Mutating a helical minibinder against a bacterial acyltransferase

An arginine stands out at this site, a positive charge beside a broad patch of aliphatic and aromatic side chains. It belongs to the target, 1-acyl-sn-glycerol-3-phosphate acyltransferase from Bacillaceae.

Target sequence: MLYTWLRQIAKLLIHSRFRVEVIGYDNIPRHQTFIVAANHTSYYDPILLACIINRPIHFMAKAELFQNYFCSYFLSLLHAIPVDRQSRNVIHPVRKSLRIIDNGNIFGIFPEGKRCKNEMNVAPKKGVAFFACKTKVPILPVAIKGIKKGYRTPVKIIIGAQIITDQFDTSDYATISLNVMDRIRKLRTNAD

Starting binder: NQSEEDEEILMGLMMLMMVLILLIDDLENDPNRDDETIKKKRKILKKMRKIVKKMIKKVIKRMQ

Modelled complex:
Amino acid sequence: MLYTWLRQIAKLLIHSRFRVEVIGYDNIPRHQTFIVAANHTSYYDPILLACIINRPIHFMAKAELFQNYFCSYFLSLLHAIPVDRQSRNVIHPVRKSLRIIDNGNIFGIFPEGKRCKNEMNVAPKKGVAFFACKTKVPILPVAIKGIKKGYRTPVKIIIGAQIITDQFDTSDYATISLNVMDRIRKLRTNAD
Amino acid sequence: NQSEEDEEILMGLMMLMMVLILLIDDLENDPNRDDETIKKKRKILKKMRKIVKKMIKKVIKRMQ
């Protein structure tokens, strides 16, 4: 109950900043579990997704988020001890993420990574394929476009048809991840 | 149960905190940040941030 109220307050603040247009809202599964895969353009991206999807979304907390000013601020709010033990326990974050999905919760991933176009994007790209194949839940591709400076600036959130991993003839995570990236790119391009 | 409810509350509070931080940062970097309307909006958001911070601390303490 309180989560719903907090979510509505966040939505009001977001609408004061952006004019949000949602395309393909009906493609969002109402009751089944899925993985949201979206392009990453801004720190607003996870918030915009959480505003559109009426169920809680658990985003992967990666080391890159901890090194960001934004994540450092959250760590101080949580009285967090520096997490050196967690940097050595890579299996624990993966196992927790799998459990979240297996418990019927929605999981969010940004497969292209932090606007990096080199080797640093490889692991995030494969993550969407890994979790989808391991848990057998569909992938919901989402394109986010138009985030820019200003007030009441237009933003489009384009939700495509879900991707079911059983349709792939391969267990090659790189190929699956590239297919997901291509669908997101096509959604962004075609929404003009 | 209460533990799952507290986790959902914390998630909602963290979402609201993220929004407030981003909006405050946008206003502080605005070329017109000295305008009285922008200053007033910034003050309101900072007050909300302070309240949400206290709520997060209470929830974390309860979960311990």

The binder has 64 residues in two helices, and its first helix lies against the target. Every structure and binding verdict here comes from computation, with no experiment behind it. Each candidate is made from, and compared with, the best design so far, called the parent. All mutations are in the binder.

1. V19→L changes a first-helix valine that touches target L13, I14 and I47. Computed binding goes up sharply, and this candidate becomes the parent. Leucine keeps those partners and also reaches target A10 and Y44, while a few neighbouring contacts shift. Its extra carbon probably fills a hydrophobic hollow that valine leaves partly empty.

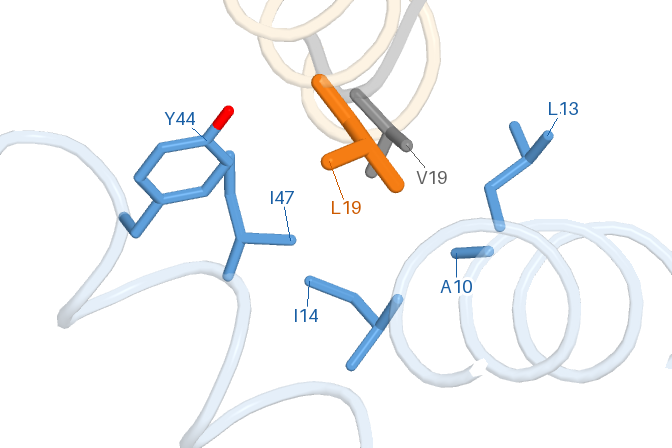
V19→L, with the old side chain in gray, the new one in orange, and target A10, L13, I14, Y44 and I47 in blue. These views use one predicted model apiece and draw its polar contacts as dashes; the text follows the consensus of the predictions, so the two can differ.

2. L22→I, D26→Y, L45→T and Q64→W come together. Binder L22 rests on target Y43 and Y44, and D26 makes a salt bridge to target R17 and a hydrogen bond to Y44. Binder L45 grazes target L13, while Q64 has no regular partner. The candidate is a much poorer predicted binder, with no reliable placement on the target. Losing the salt bridge is a plausible cause, though the four mutations cannot be separated.

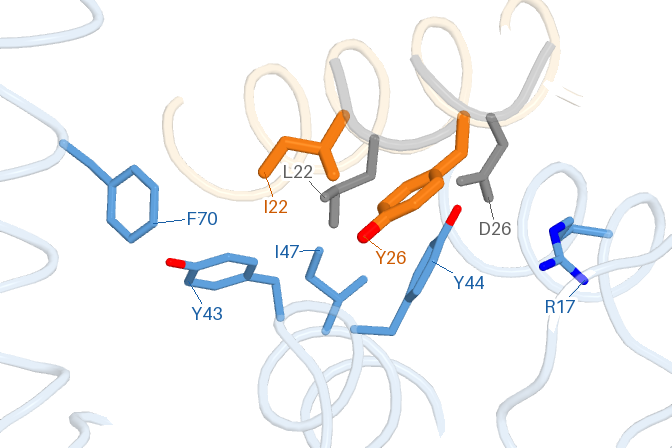
D26→Y and L22→I overlaid on the parent's pose, near target R17, Y43 and Y44.

3. M15→Y replaces a methionine lying against target I47 and A50, and D26→L removes the acid paired with target R17. This pair underperforms badly in silico, and its bound position is uncertain. Leucine cannot form a salt bridge, and a rigid ring may fit poorly where methionine can bend; either could be responsible.

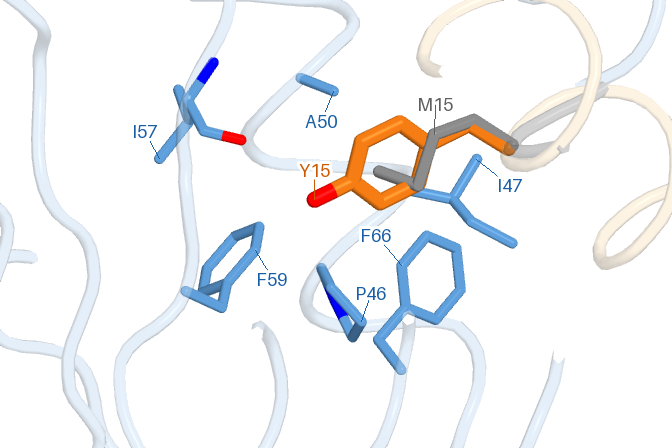
M15→Y superimposed on the parent's pose, among target P46, I47, A50 and F59.

4. D26→E lengthens the acid facing target R17 and Y44, while L45→Y enlarges a second-helix residue that just brushes target L13. The result is predicted to bind better, and both mutations carry forward. Glutamate preserves the salt bridge and hydrogen bond, and tyrosine now sits against target L13. The gain could come from easier reach to the arginine, better cover of the leucine, or both.

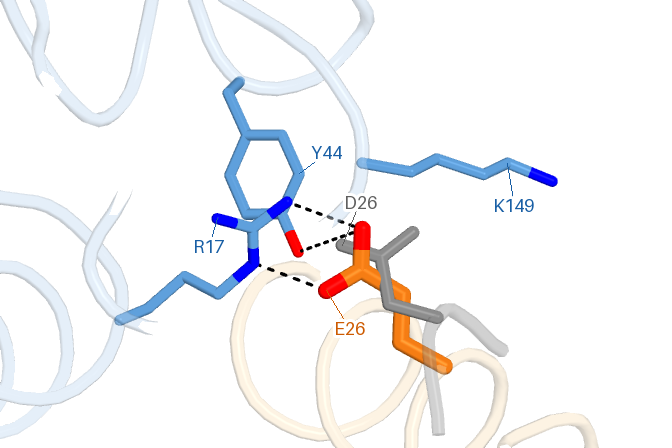
D26→E beside target R17, Y44 and K149.

5. The mutations are E7→D, I9→E, L23→V and K57→R. Binder I9 contacts target L2, and L23 contacts target L13, R17 and Y44; the other two have no consistent partners. Computed binding goes down steeply, and no dependable pose emerges. Valine may be too short to replace L23, or the new charge at position 9 may sit badly against a leucine.

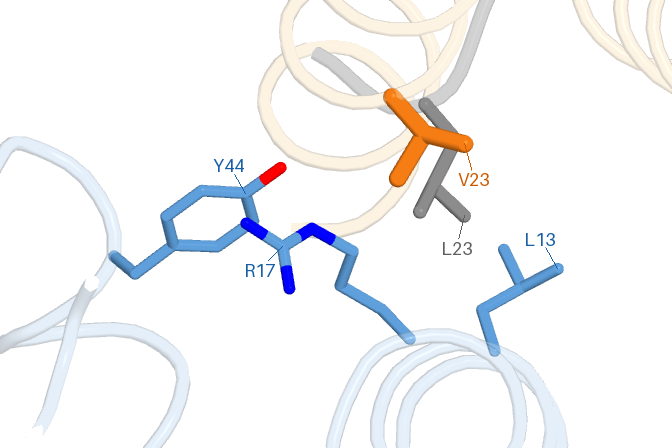
L23→V with target L13, R17 and Y44.

6. R42→I swaps a second-helix arginine, which makes no lasting target contact, for a hydrophobic residue. Predicted binding is essentially unchanged, so the parent stays. Isoleucine finds no partner either, which probably explains why so large a chemical change matters so little.

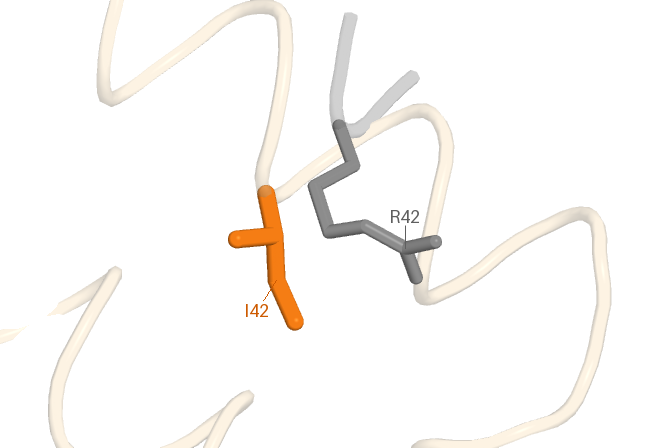
R42→I, with no target residue near enough to show.

7. E7→D, E8→R, L16→F and E26→R all fall in the first helix. Binder E7 has no regular contact, E8 touches target P56, L16 lies on target I9 and A10, and E26 pairs with target R17. The candidate is predicted to bind far worse and cannot be placed reliably. An arginine facing R17 would turn attraction into repulsion, although the bulkier residue at 16 and the other changes may contribute.

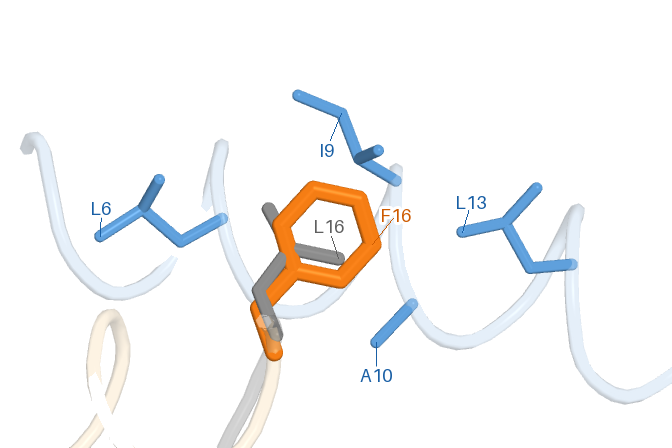
L16→F laid over the parent's pose, near target L6, I9, A10 and L13.

8. E4→Q alters a residue that skims target N103, and M15→W replaces one touching target R7, I47 and A50. This is a poorer predicted binder. Glutamine has no stable contact, while tryptophan keeps target I47 and A50, adds P46 and F59, and loses R7. Reaching new residues does not guarantee a better fit: the large ring may be awkward here, but its effect is not isolated.

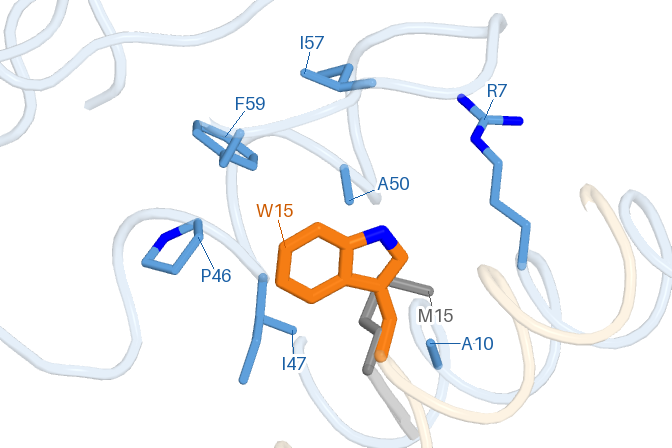
M15→W among target R7, P46, I47, A50 and F59.

9. M14→Y and M18→W put aromatics in place of two methionines that touch target F74, with M18 also meeting target F70. Computed binding stays about level, and neither is kept. Tyrosine moves to target L77, while tryptophan lies against target Y43 and I47 and hydrogen bonds to the Y43 backbone. The new interactions seem to roughly repay the lost ones.

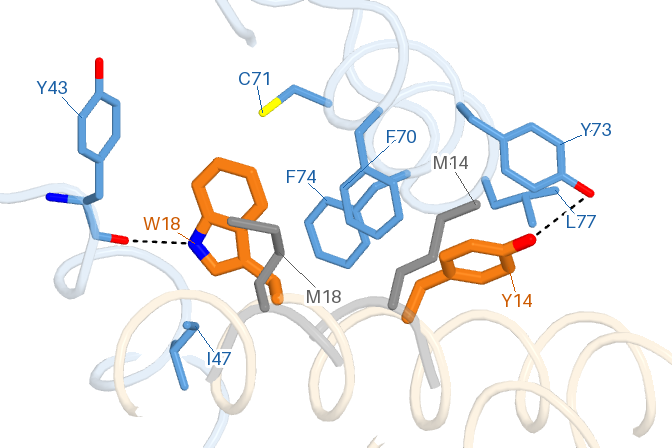
M14→Y and M18→W with target Y43, I47, F70, F74 and L77.

10. I21→P changes a residue within the first helix that leans on target Y73. It underperforms the parent by a wide margin in silico, leaving no trustworthy pose. Proline lacks the backbone NH needed for helical hydrogen bonding, so it probably distorts the helix that carries most of the interface.

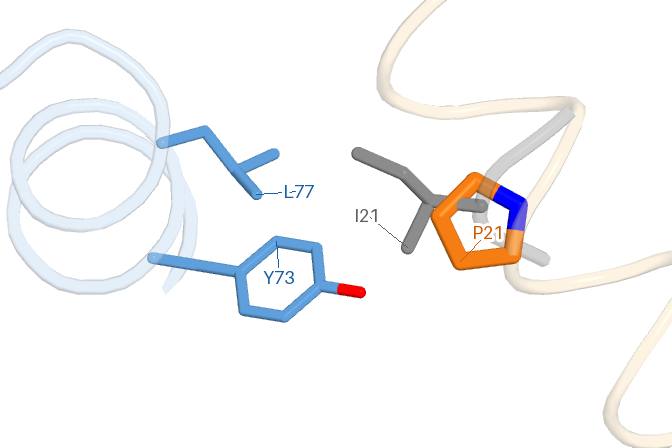
I21→P overlaid on the parent's pose, beside target Y73 and L77.

11. L22→V and L23→A shorten adjacent leucines, the first touching target Y43 and Y44, the second target L13, R17 and Y44. The candidate is predicted to bind much worse, and its docking is unresolved. Smaller side chains would likely leave gaps around target Y44, next to the salt bridge, though neither mutation can be blamed alone.

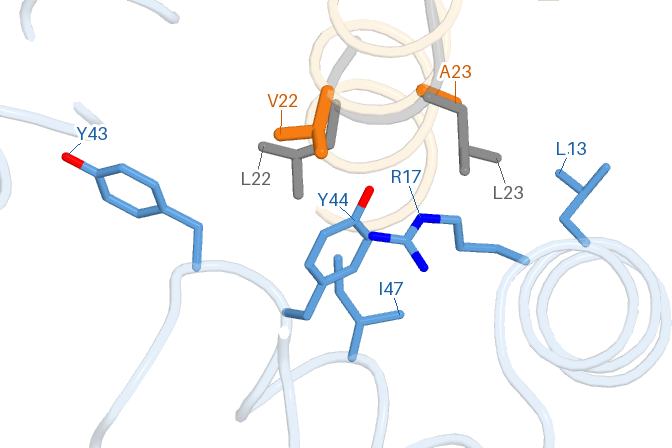
L22→V and L23→A superimposed on the parent's pose, with target L13, R17, Y43 and Y44.

12. I9→T, I21→T, K41→R and R42→I span both helices. Binder I9 touches target L2, I21 touches target Y73, K41 grazes target Y151, and R42 has no steady partner. The combination outperforms the parent in silico, and all four carry forward. Binder T9 holds its contact, T21 only brushes target Y73, and R41 settles against target Y151. Elsewhere, binder L16 gains target L6 and M18 loses target F70. Arginine's flat guanidinium suits an aromatic neighbour and may help, but the credit is uncertain. Binder I42 still has no partner and was neutral alone.

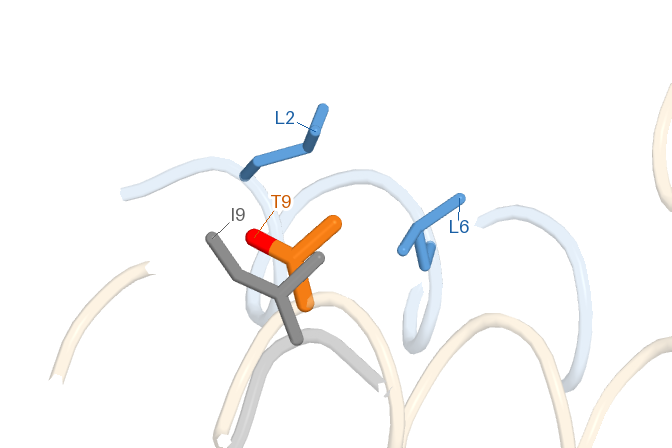
I9→T next to target L2 and L6.

13. L16→Y replaces the leucine on target L6, I9 and A10, and E26→K reverses the charge facing target R17 and Y44. Computed binding goes far down, with no convincing bound arrangement. As in candidate 7, repulsion from R17 and crowding at position 16 are both reasonable suspects.

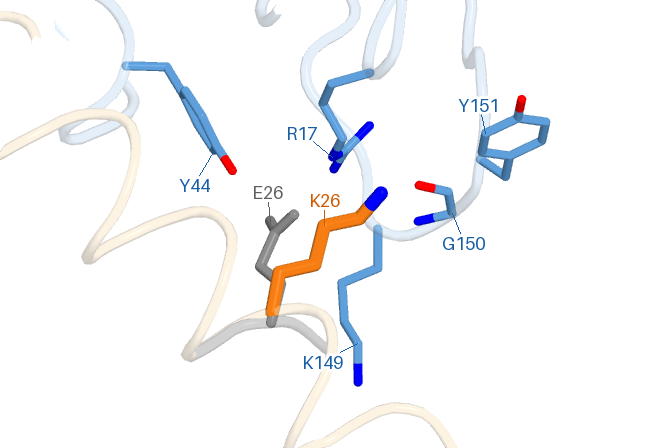
E26→K laid over the parent's pose, near target R17, Y44 and K149.

14. L19→A comes with E36→P, T37→I and R62→K. Binder L19 nestles among target A10, L13, I14, Y44 and I47, whereas the three second-helix residues make no persistent contact. This is a far poorer predicted binder. Alanine retains only target I47, which binder M15 no longer touches. An emptied hollow is the likeliest explanation, although proline could also disturb the second helix.

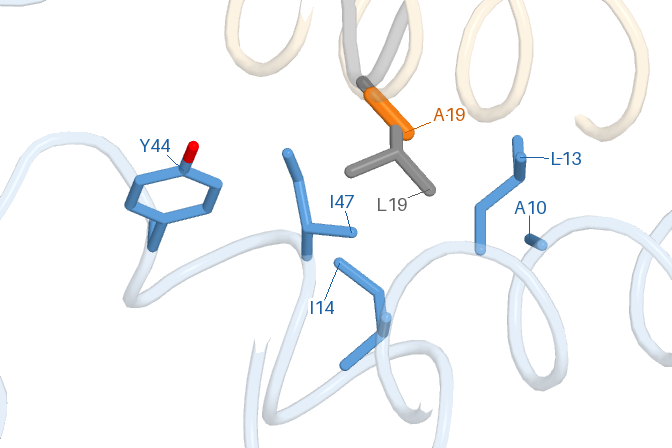
L19→A amid target A10, L13, I14, Y44 and I47.

15. L19→V, by itself, restores the starting residue where leucine meets target A10, L13, I14, Y44 and I47. The reversion is predicted to bind far worse. Valine loses target A10 and Y44, and contacts shift around binder positions 8, 11 and 15. This mirrors candidate 1 and suggests that leucine's reach still matters after the intervening mutations.

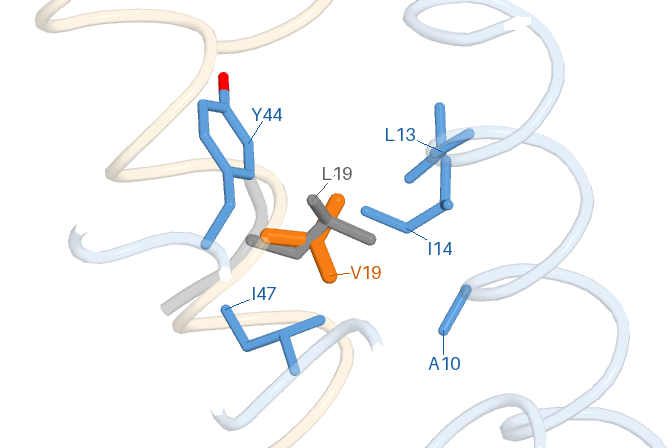
L19→V facing target A10, L13, I14, Y44 and I47.

16. L16→F enlarges the residue on target L6, I9 and A10, while M17→W enlarges one that scarcely reaches target L77. In silico, the pair underperforms heavily. Phenylalanine keeps the old partners and adds target L13, and tryptophan meets target F70 and F74. However, binder M15 loses target R7 and A10, and L20 loses target L13. Despite some gains elsewhere, the two rings may be levering the helix out of its earlier fit.

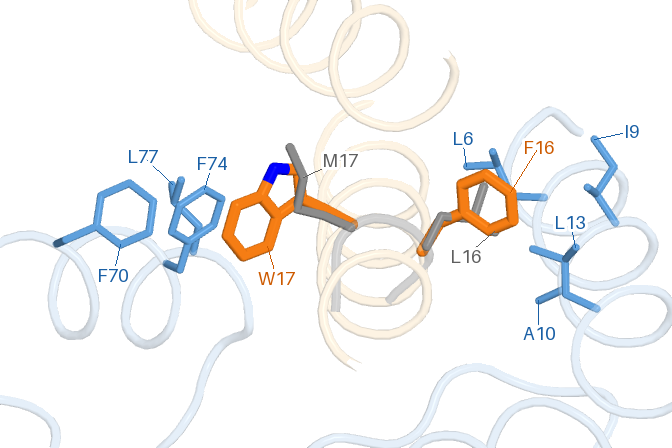
L16→F and M17→W with target L6, I9, A10, L13, F70 and F74.

17. E26→V alone replaces the glutamate that bonds to target R17 and Y44. Computed binding goes down dramatically, and the binder has no well-defined position. Valine can make neither the salt bridge nor the side-chain hydrogen bond. This is the cleanest evidence that the acid matters, and it fits the results of the candidates carrying tyrosine, leucine, arginine or lysine here.

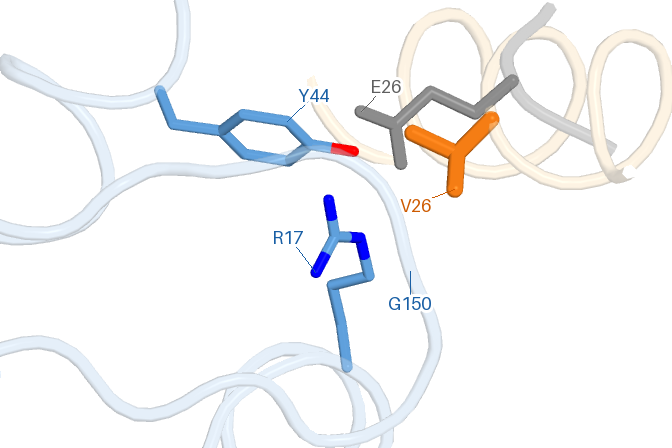
E26→V overlaid on the parent's pose, beside target R17, Y44 and G150.

18. M14→Q changes a methionine on target F74 and L78, and R49→H changes a second-helix arginine that hydrogen bonds to target Y73. The candidate is predicted to bind about as well as the parent, which is retained. Glutamine keeps only target L78, and histidine has no regular contact. The lost interactions appear dispensable, at least in this combination.

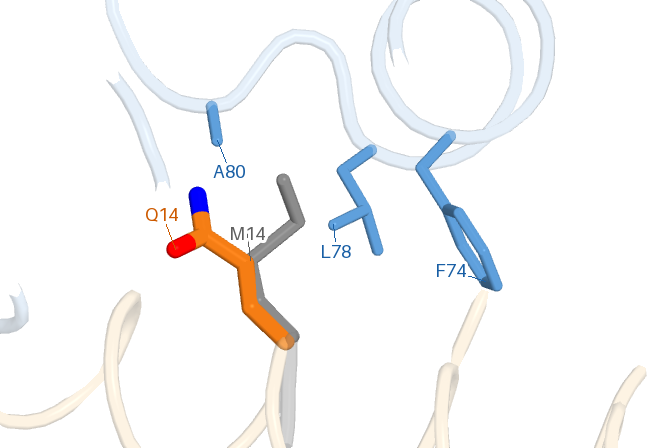
M14→Q near target F74, L78 and A80.

The best design overall is candidate 12, a far better predicted binder than the start, with a confidently modelled interface. It carries I9→T, V19→L, I21→T, D26→E, K41→R, R42→I and L45→Y.

Final sequence: NQSEEDEETLMGLMMLMMLLTLLIDELENDPNRDDETIKKRIKIYKKMRKIVKKMIKKVIKRMQ

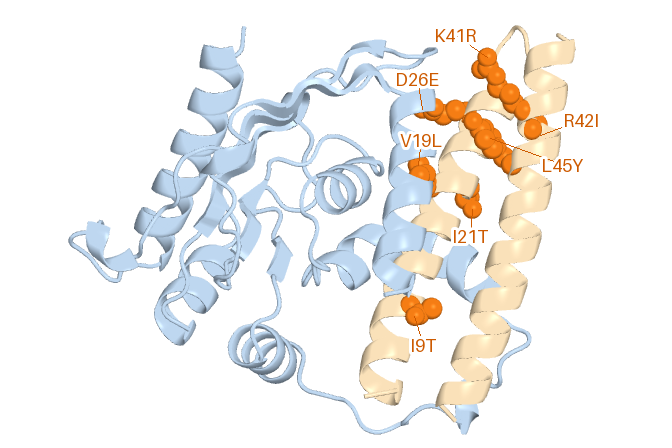
The final complex, with the target in pale blue, the binder in pale orange, and side chains that differ from the start as orange spheres.

For this target, the predictions favor an unbroken helix with an aliphatic face and an acid at one end of that face. The clearest preferences are leucine at binder position 19, filling the space among target A10, L13, I14, Y44 and I47, and glutamate or aspartate at 26, pairing with target R17 and Y44. Methionine at 15 and leucines at 16, 22 and 23 also look worth keeping, though that evidence comes from combined mutations. On the second helix, R41 and Y45 may add support against target Y151 and L13, respectively.

There is more predicted freedom at binder positions 14, 18, 42 and 49, and threonine is accommodated at 9 and 21. The predictions argue against removing or reversing the charge at 26, shrinking the central leucines, putting proline in the middle of the binding helix, or placing aromatic rings at 15 and 16.